Target, restriction endonuclease subunit R from Imperialibacter (possibly a single domain of it): MSKETRPLVIEKDGQTLIYDLLRRKYLVWTPEEAVRQQMVNYLMAELHYPKGLMSIEAGLHYNKRQKRTDLVVYNNTGKPHILVECKAPDVKLSRETIFQVATYNKELDANILVITNGNEMICLQVERERNNLVSLSDIPPYK

Starting design, a 70-residue minibinder: MTPAEKVAKKAREVFGDDDFEIKSSRISPDGIFFAYIRKNDKNYVFLFYKDSITVYERVDGELYFVFFKR

This is the structural model for those sequences.
């Protein structure tokens, strides 16, 4: 069986590109996208989440909302389980960052919120009955 | 601080020692600064974009993710 090796980062026509394993295409390289693809690799290789349960959602709602690029891990029933917000490494993670992600999560209803800039990671368990977020030391492994 | 000094400082932070060699550097047309660094028989590429640093291992002219550093 032919095994196709796909380098993570390439240069083409003067542009630096990074491979998106989930969407199976090269994207314009940015520090944020690099952080996002590292998180995809971490979830799959270290925490064993199936690729088929992960999705990267790029928002197309230009008229009333900022564009969002979300990494979402679904559970086996098709509901959101983990929401991952990726920031560039020079972005400080703050209470405002947590608040914005938590506010968005009122619509998505994921169980775990992850915020990372590649250097730091904040992992929060959603406790809906208490309207509270509980800090976790790491993302739980799959299952 | 010169660009070379900034690269050396960041490489020292990443590797934890001064035992590396900055082979060359360049700026791509899309504004990404590449620094090519050799350490322990491996070749690394540091990509600087604004104030962020991403580190890749260069194998046969292609870049493979290693880790993300500040």

The site on the target combines an N-terminal stretch of loops and strands (T5 to I18), the loop residue W29, a helical surface including P31, A34, Q37, Q38 and N41, and loops carrying P89, D90 and N119. All structures and outcomes described here come from computation, and none reflects a measured affinity. Each variant is compared with the parent sequence, the best design at that point. The first parent sequence is the starting design, which cannot be placed reliably on the target. Below, residues belong to the binder unless assigned to the target.

D30→N + D51→E is predicted to be deleterious. One loop aspartate loses its charge and the other is lengthened by a methylene group. Neither this variant nor the starting design adopts a dependable binding mode, so contacts cannot account for the difference.

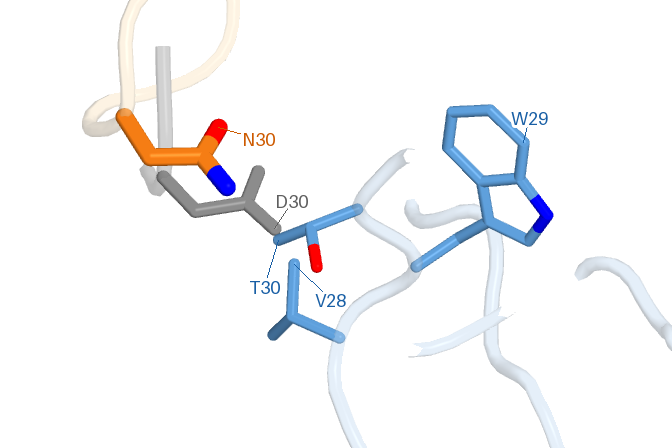
D30→N near target V28, W29 and T30, with the old binder overlaid on the new pose (old side chain gray, new side chain orange, target residues blue). The close-ups each come from a single predicted structure, whose polar contacts are dashed; the text goes by what most predictions agree on, which may be fewer bonds.

T54→F is expected to help greatly. The binder now has a defined position, in which the phenylalanine on strand 4 lies against target W29, P31, A34, V35 and P89. This patch is largely hydrophobic and probably suits a nonpolar side chain better than threonine, whose hydroxyl is costly to bury without a partner. The variant becomes the parent sequence.

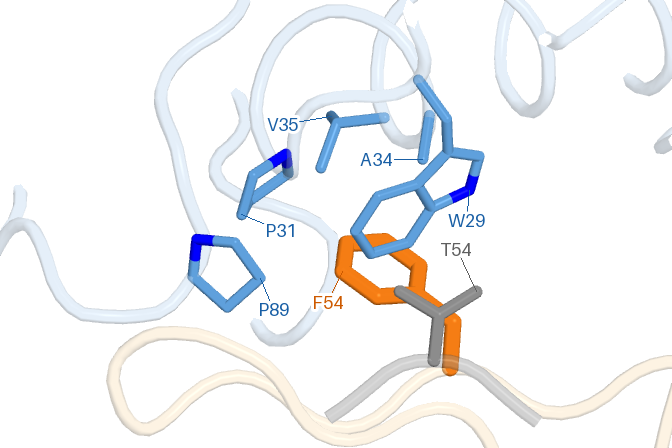
T54→F with target W29, P31, A34, V35 and P89.

With Y64→V, predicted binding is essentially unchanged. Tyrosine at this strand 5 position only grazes target L8, and valine does the same, suggesting that the ring contributes little in this parent sequence. The substitution is not retained.

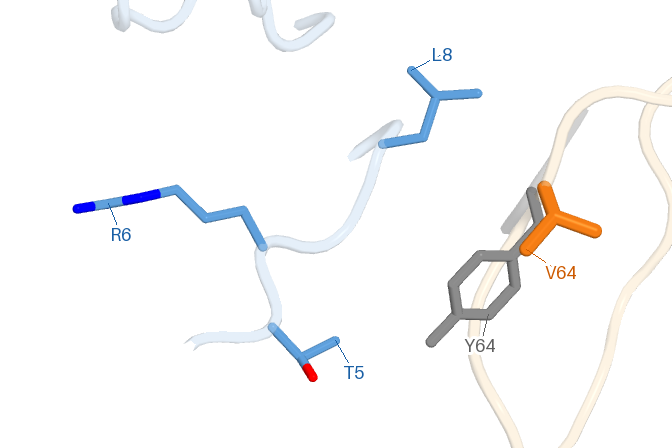
Y64→V with target T5, R6 and L8.

P29→N + Y49→F is predicted to be neutral. Loop residue 29 still rests against target G14, and the ring at position 49, on strand 3, still covers target W29 and P31, so the tyrosine hydroxyl appears dispensable. Gains and losses elsewhere may offset each other: E57 acquires a salt bridge to target R6, for example, while Y56 and F65 lose their packing against target L8. Neither substitution is carried forward.

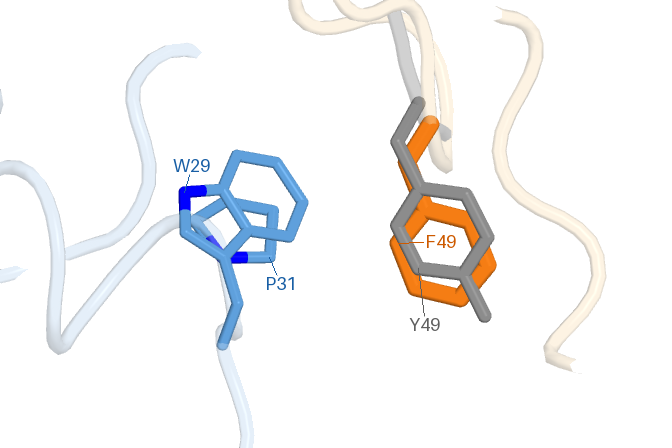
Y49→F with target W29 and P31.

Y49→M is expected to hurt. Methionine keeps the contact with target W29 but gives up the one with target P31. A flat aromatic ring stacks well against proline, and a flexible aliphatic chain seems an incomplete replacement despite being hydrophobic.

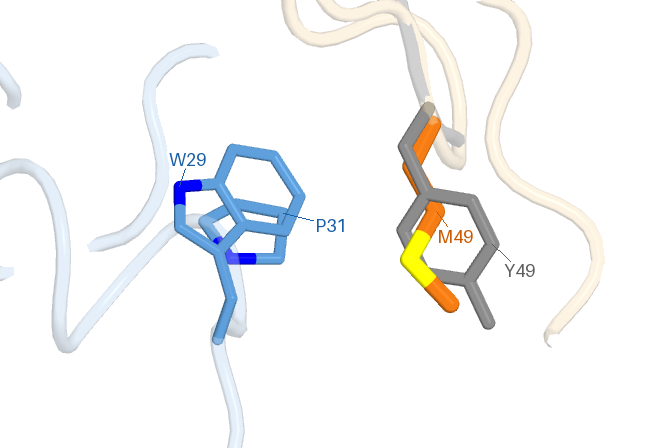
Y49→M with target W29 and P31.

D30→Q + L63→Y is predicted to be strongly damaging. Glutamine preserves the loop's packing against target Q15 and T16 and its hydrogen bond to the target T16 backbone, but the bond to that threonine's side chain disappears. On strand 5, tyrosine contacts target V9 as leucine does and adds a main-chain hydrogen bond with target L8. The loss of aspartate's short, charged acceptor group is a plausible cause, although the bulk of the tyrosine cannot be excluded.

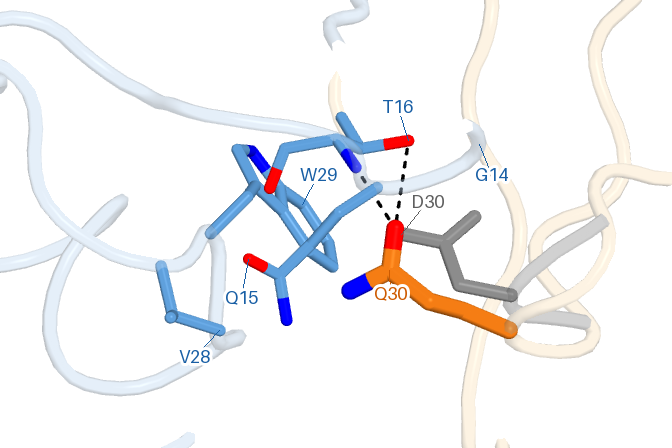
D30→Q with target G14, Q15, T16, V28 and W29.

For Y49→G, predicted binding is sharply reduced. Without a side chain, position 49 scarcely reaches target W29 and P31, and glycine may also destabilize the strand. The series suggests that coverage of this pair matters: phenylalanine preserves it, methionine keeps part of it, and glycine leaves almost none.

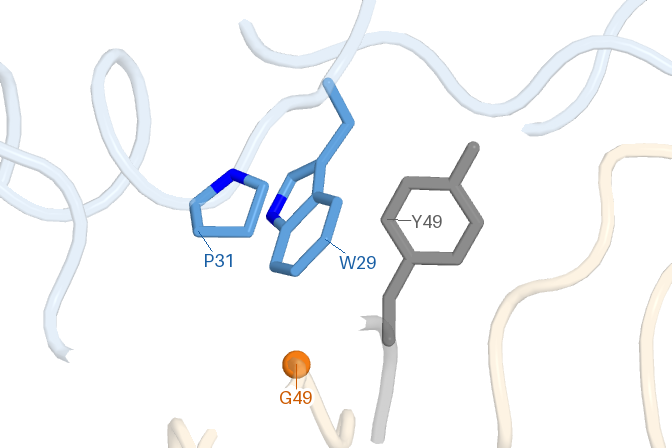
Y49→G with target W29 and P31.

Y56→I is predicted to be highly deleterious. The strand 4 tyrosine lies against target L8 and V9 and hydrogen-bonds to target W29, whereas isoleucine merely brushes target V9. Nearby, L63 trades its contact with target V9 for one with target L8. The position probably needs both the reach of the ring and its polar tip, though this substitution does not separate the two.

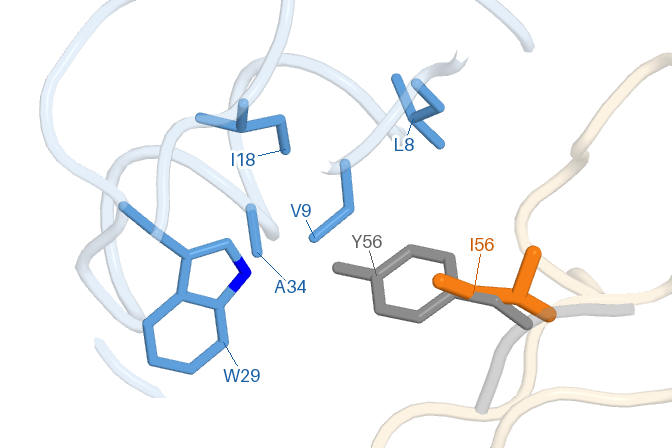
Y56→I with target L8, V9, I18, W29 and A34.

L63→I is predicted to be advantageous. Isoleucine maintains the contact with target V9, and its backbone now hydrogen-bonds to that of target L8. Neighboring Y64 settles against target P7, while S52 loses its packing against target P31. Beta-branched residues favor extended conformations, which may help align strand 5 with the target. The same backbone bond appears in D30→Q + L63→Y, however, so it is neither unique to isoleucine nor a guarantee of improvement. The parent sequence now carries T54→F + L63→I.

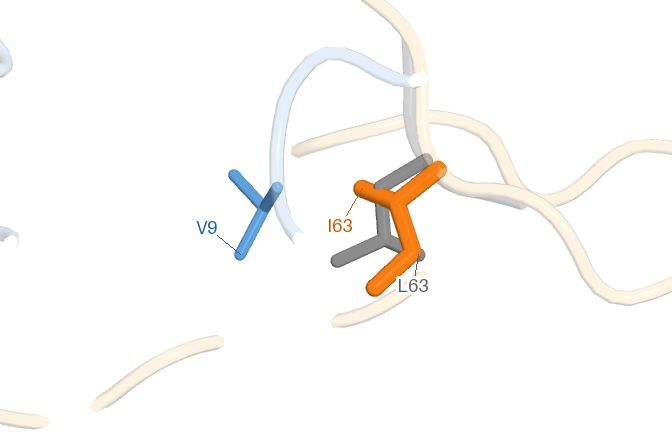
L63→I with target V9.

K69→M is expected to hurt considerably. Neither lysine nor methionine at this C-terminal loop position makes a persistent contact with the target, so the contacts leave the result unexplained. An effect of the lost charge on the binder's own structure or on longer-range electrostatics is possible.

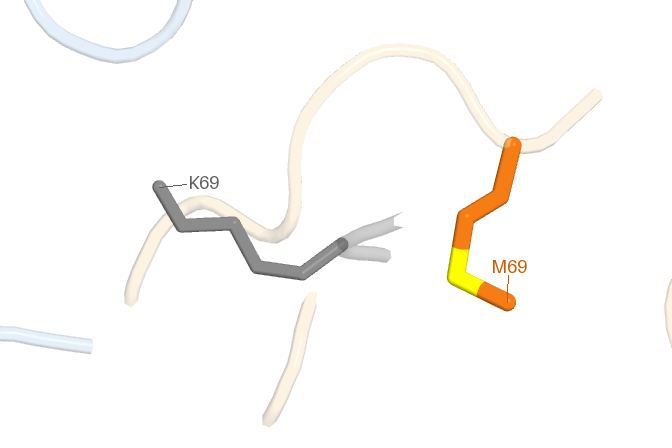
K69→M, with the old binder overlaid on the new pose and no target residue near enough to draw.

With Y49→R + F65→T, predicted binding is reduced. Arginine, like methionine before it, contacts target W29 but not P31. The loop phenylalanine at position 65 spans target L8 and the helical residues Q37, Q38 and N41, of which threonine keeps only L8. Each substitution removes an aromatic ring and some packing, so either could be responsible.

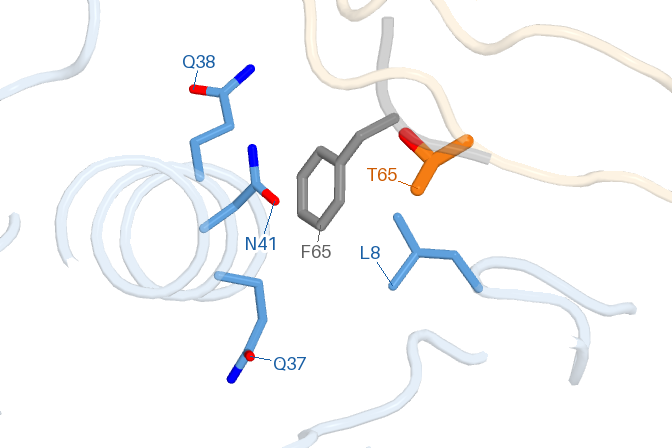
F65→T with target L8, Q37, Q38 and N41.

Y64→V + K69→V is predicted to be severely damaging. Position 64 exchanges its packing against target P7 for a glancing contact with target L8, and position 69 still has no lasting partner. F68 gains contacts with target Q38, P89 and G118, but F65 loses target Q37 and N41, and F54 loses target V35. This variant alone cannot apportion the effect between its substitutions.

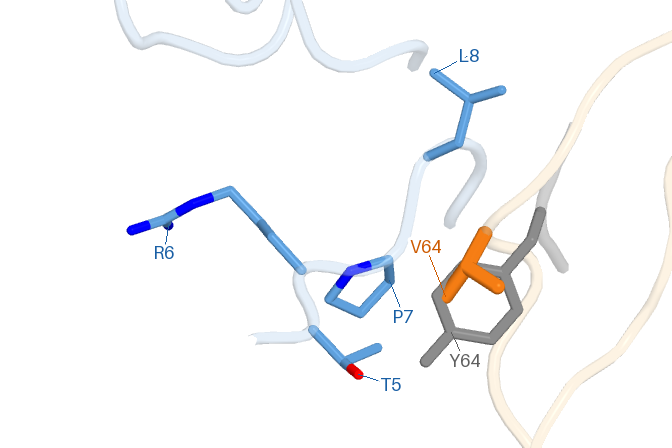
Y64→V with target T5, R6, P7 and L8.

K69→V on its own is predicted to be strongly deleterious. The binder shifts on the target, although neither side chain engages it consistently. This substitution could therefore account for the preceding result by itself. Both nonpolar replacements of K69 fare badly, for reasons that direct contacts do not reveal.

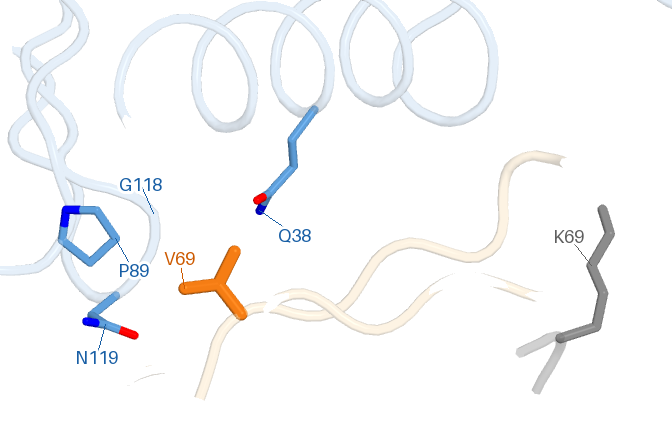
K69→V with target Q38, P89, G118 and N119, the old binder overlaid on the new pose.

Y64→T is expected to hurt substantially. Threonine loses the packing against target P7 and only skims target L8, and the binder moves, bringing Y49 against target D90. The contrast with the neutral Y64→V variant may reflect the parent sequence, since the tyrosine meets target P7 only after L63→I and so has more to lose. Threonine's greater polarity may also contribute.

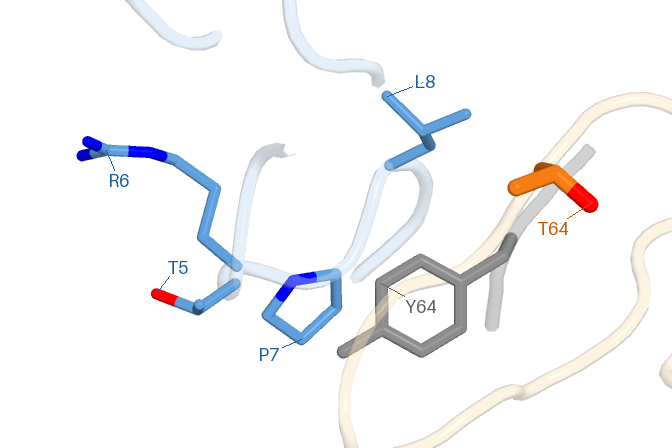
Y64→T with target T5, R6, P7 and L8.

For R26→E, predicted binding is reduced. Arginine on strand 1 forms a salt bridge with target E11, whereas glutamate finds no stable partner. The likely cause is the charge reversal, which removes an attraction and may repel the target carboxylate.

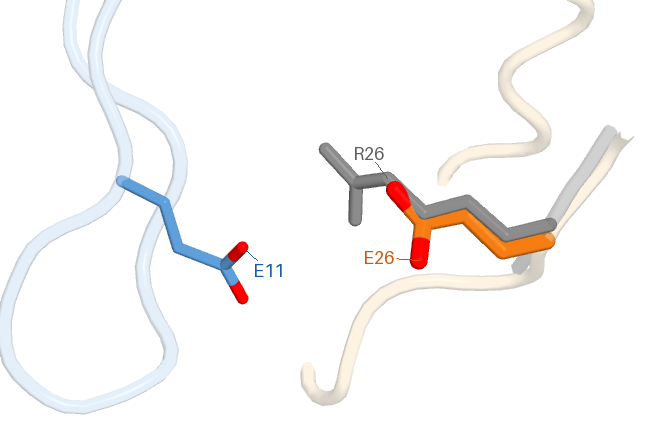
R26→E with target E11.

F34→Y + F54→V is predicted to be beneficial. On strand 2, phenylalanine is only marginally in contact with target E11 and T16, while tyrosine packs against the former and hydrogen-bonds to the latter. Valine at position 54 keeps target W29 and A34 but relinquishes target P31, V35 and P89. Elsewhere, K10 gains a hydrogen bond to target N119, D30 loses packing against target T16, and D51 comes against the like-charged target D90. The added hydroxyl is a plausible source of the gain, but neither substitution is tested alone. Both enter the parent sequence.

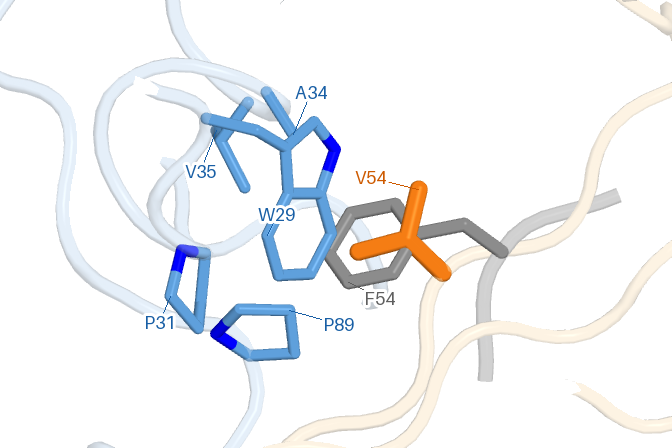
F54→V with target W29, P31, A34, V35 and P89.

Y34→A is predicted to be very damaging. Alanine is too short to pack against target E11 and has no hydroxyl to offer target T16. Losses extend across the interface, as Y49, E62 and F65 lose their packing against target W29, P7 and L8, respectively. The tyrosine thus appears to help seat the whole sheet, although the roles of its ring and hydroxyl remain unresolved.

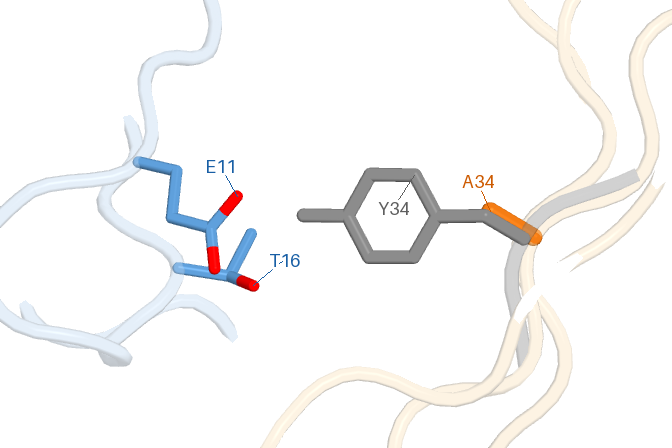
Y34→A with target E11 and T16.

With S28→D, predicted binding is greatly reduced. The strand 1 serine makes only light contact with target E11 and T16. Aspartate gains a hydrogen bond to target T16 but places a negative charge beside target E11. Meanwhile, D30 loses its hydrogen bonds to the backbone of target G14 and T16, along with its packing against target Q15. Repulsion and disruption of this loop probably outweigh the new bond, and serine is retained.

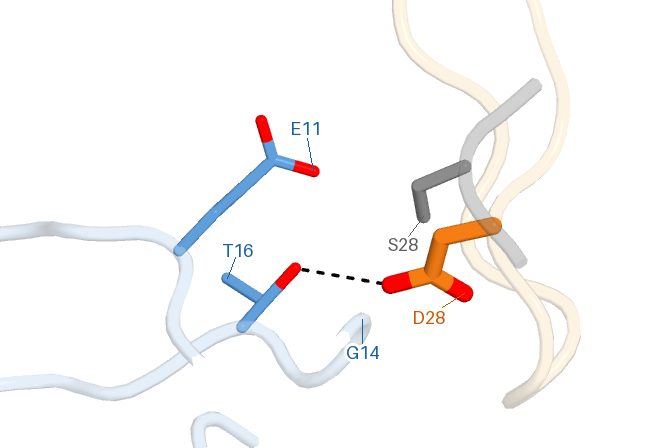
S28→D with target E11, G14 and T16.

The best design overall carries F34→Y + T54→V + L63→I relative to the start. Its interface is modelled with confidence, and its predicted binding is greatly improved over that of the starting design.

Final sequence: MTPAEKVAKKAREVFGDDDFEIKSSRISPDGIFYAYIRKNDKNYVFLFYKDSIVVYERVDGEIYFVFFKR

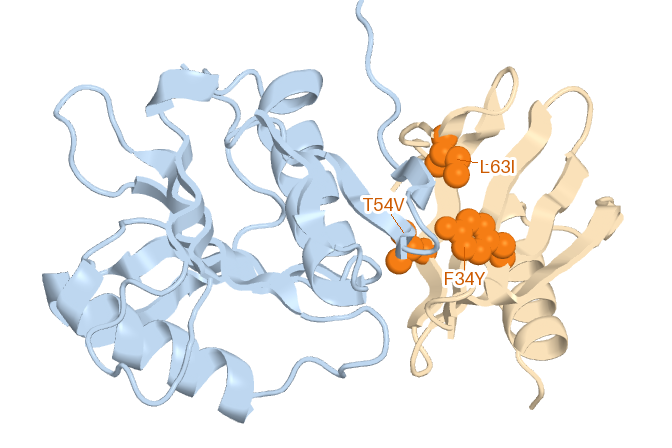
The final complex, with the target in pale blue, the binder in pale orange and the side chains that differ from the start as orange spheres.

The predictions favor a binder that surrounds target W29 and the adjoining P31 and A34 with nonpolar surface, supplied here by I32, L47, Y49 and V54. Position 49 does best with an aromatic ring, and position 56 with a tyrosine that reaches target L8 and V9 while hydrogen-bonding to target W29. Position 54 appears to need a hydrophobic side chain, either phenylalanine or, alongside Y34, valine. Along the target's N-terminal stretch, the favored arrangement has isoleucine at 63, with its backbone bonded to target L8, and tyrosine at 64 against target T5 and P7. F65 extends this surface to the target helix, although its contribution is not isolated.

Around target E11 and T16, the predictions favor specific polar partners: arginine at 26, tyrosine at 34, a small uncharged residue at 28 and probably aspartate at 30. Hydrogen bonds from K10 to target N119 and from S52 to target D90 add to the modelled interface but are untested by substitution. The predictions disfavor acidic residues at 26 or 28, near target E11, and the loss of rings that are engaged at 34, 49, 56 and 64. They also disfavor nonpolar replacements for K69, even though that lysine makes no lasting contact with the target.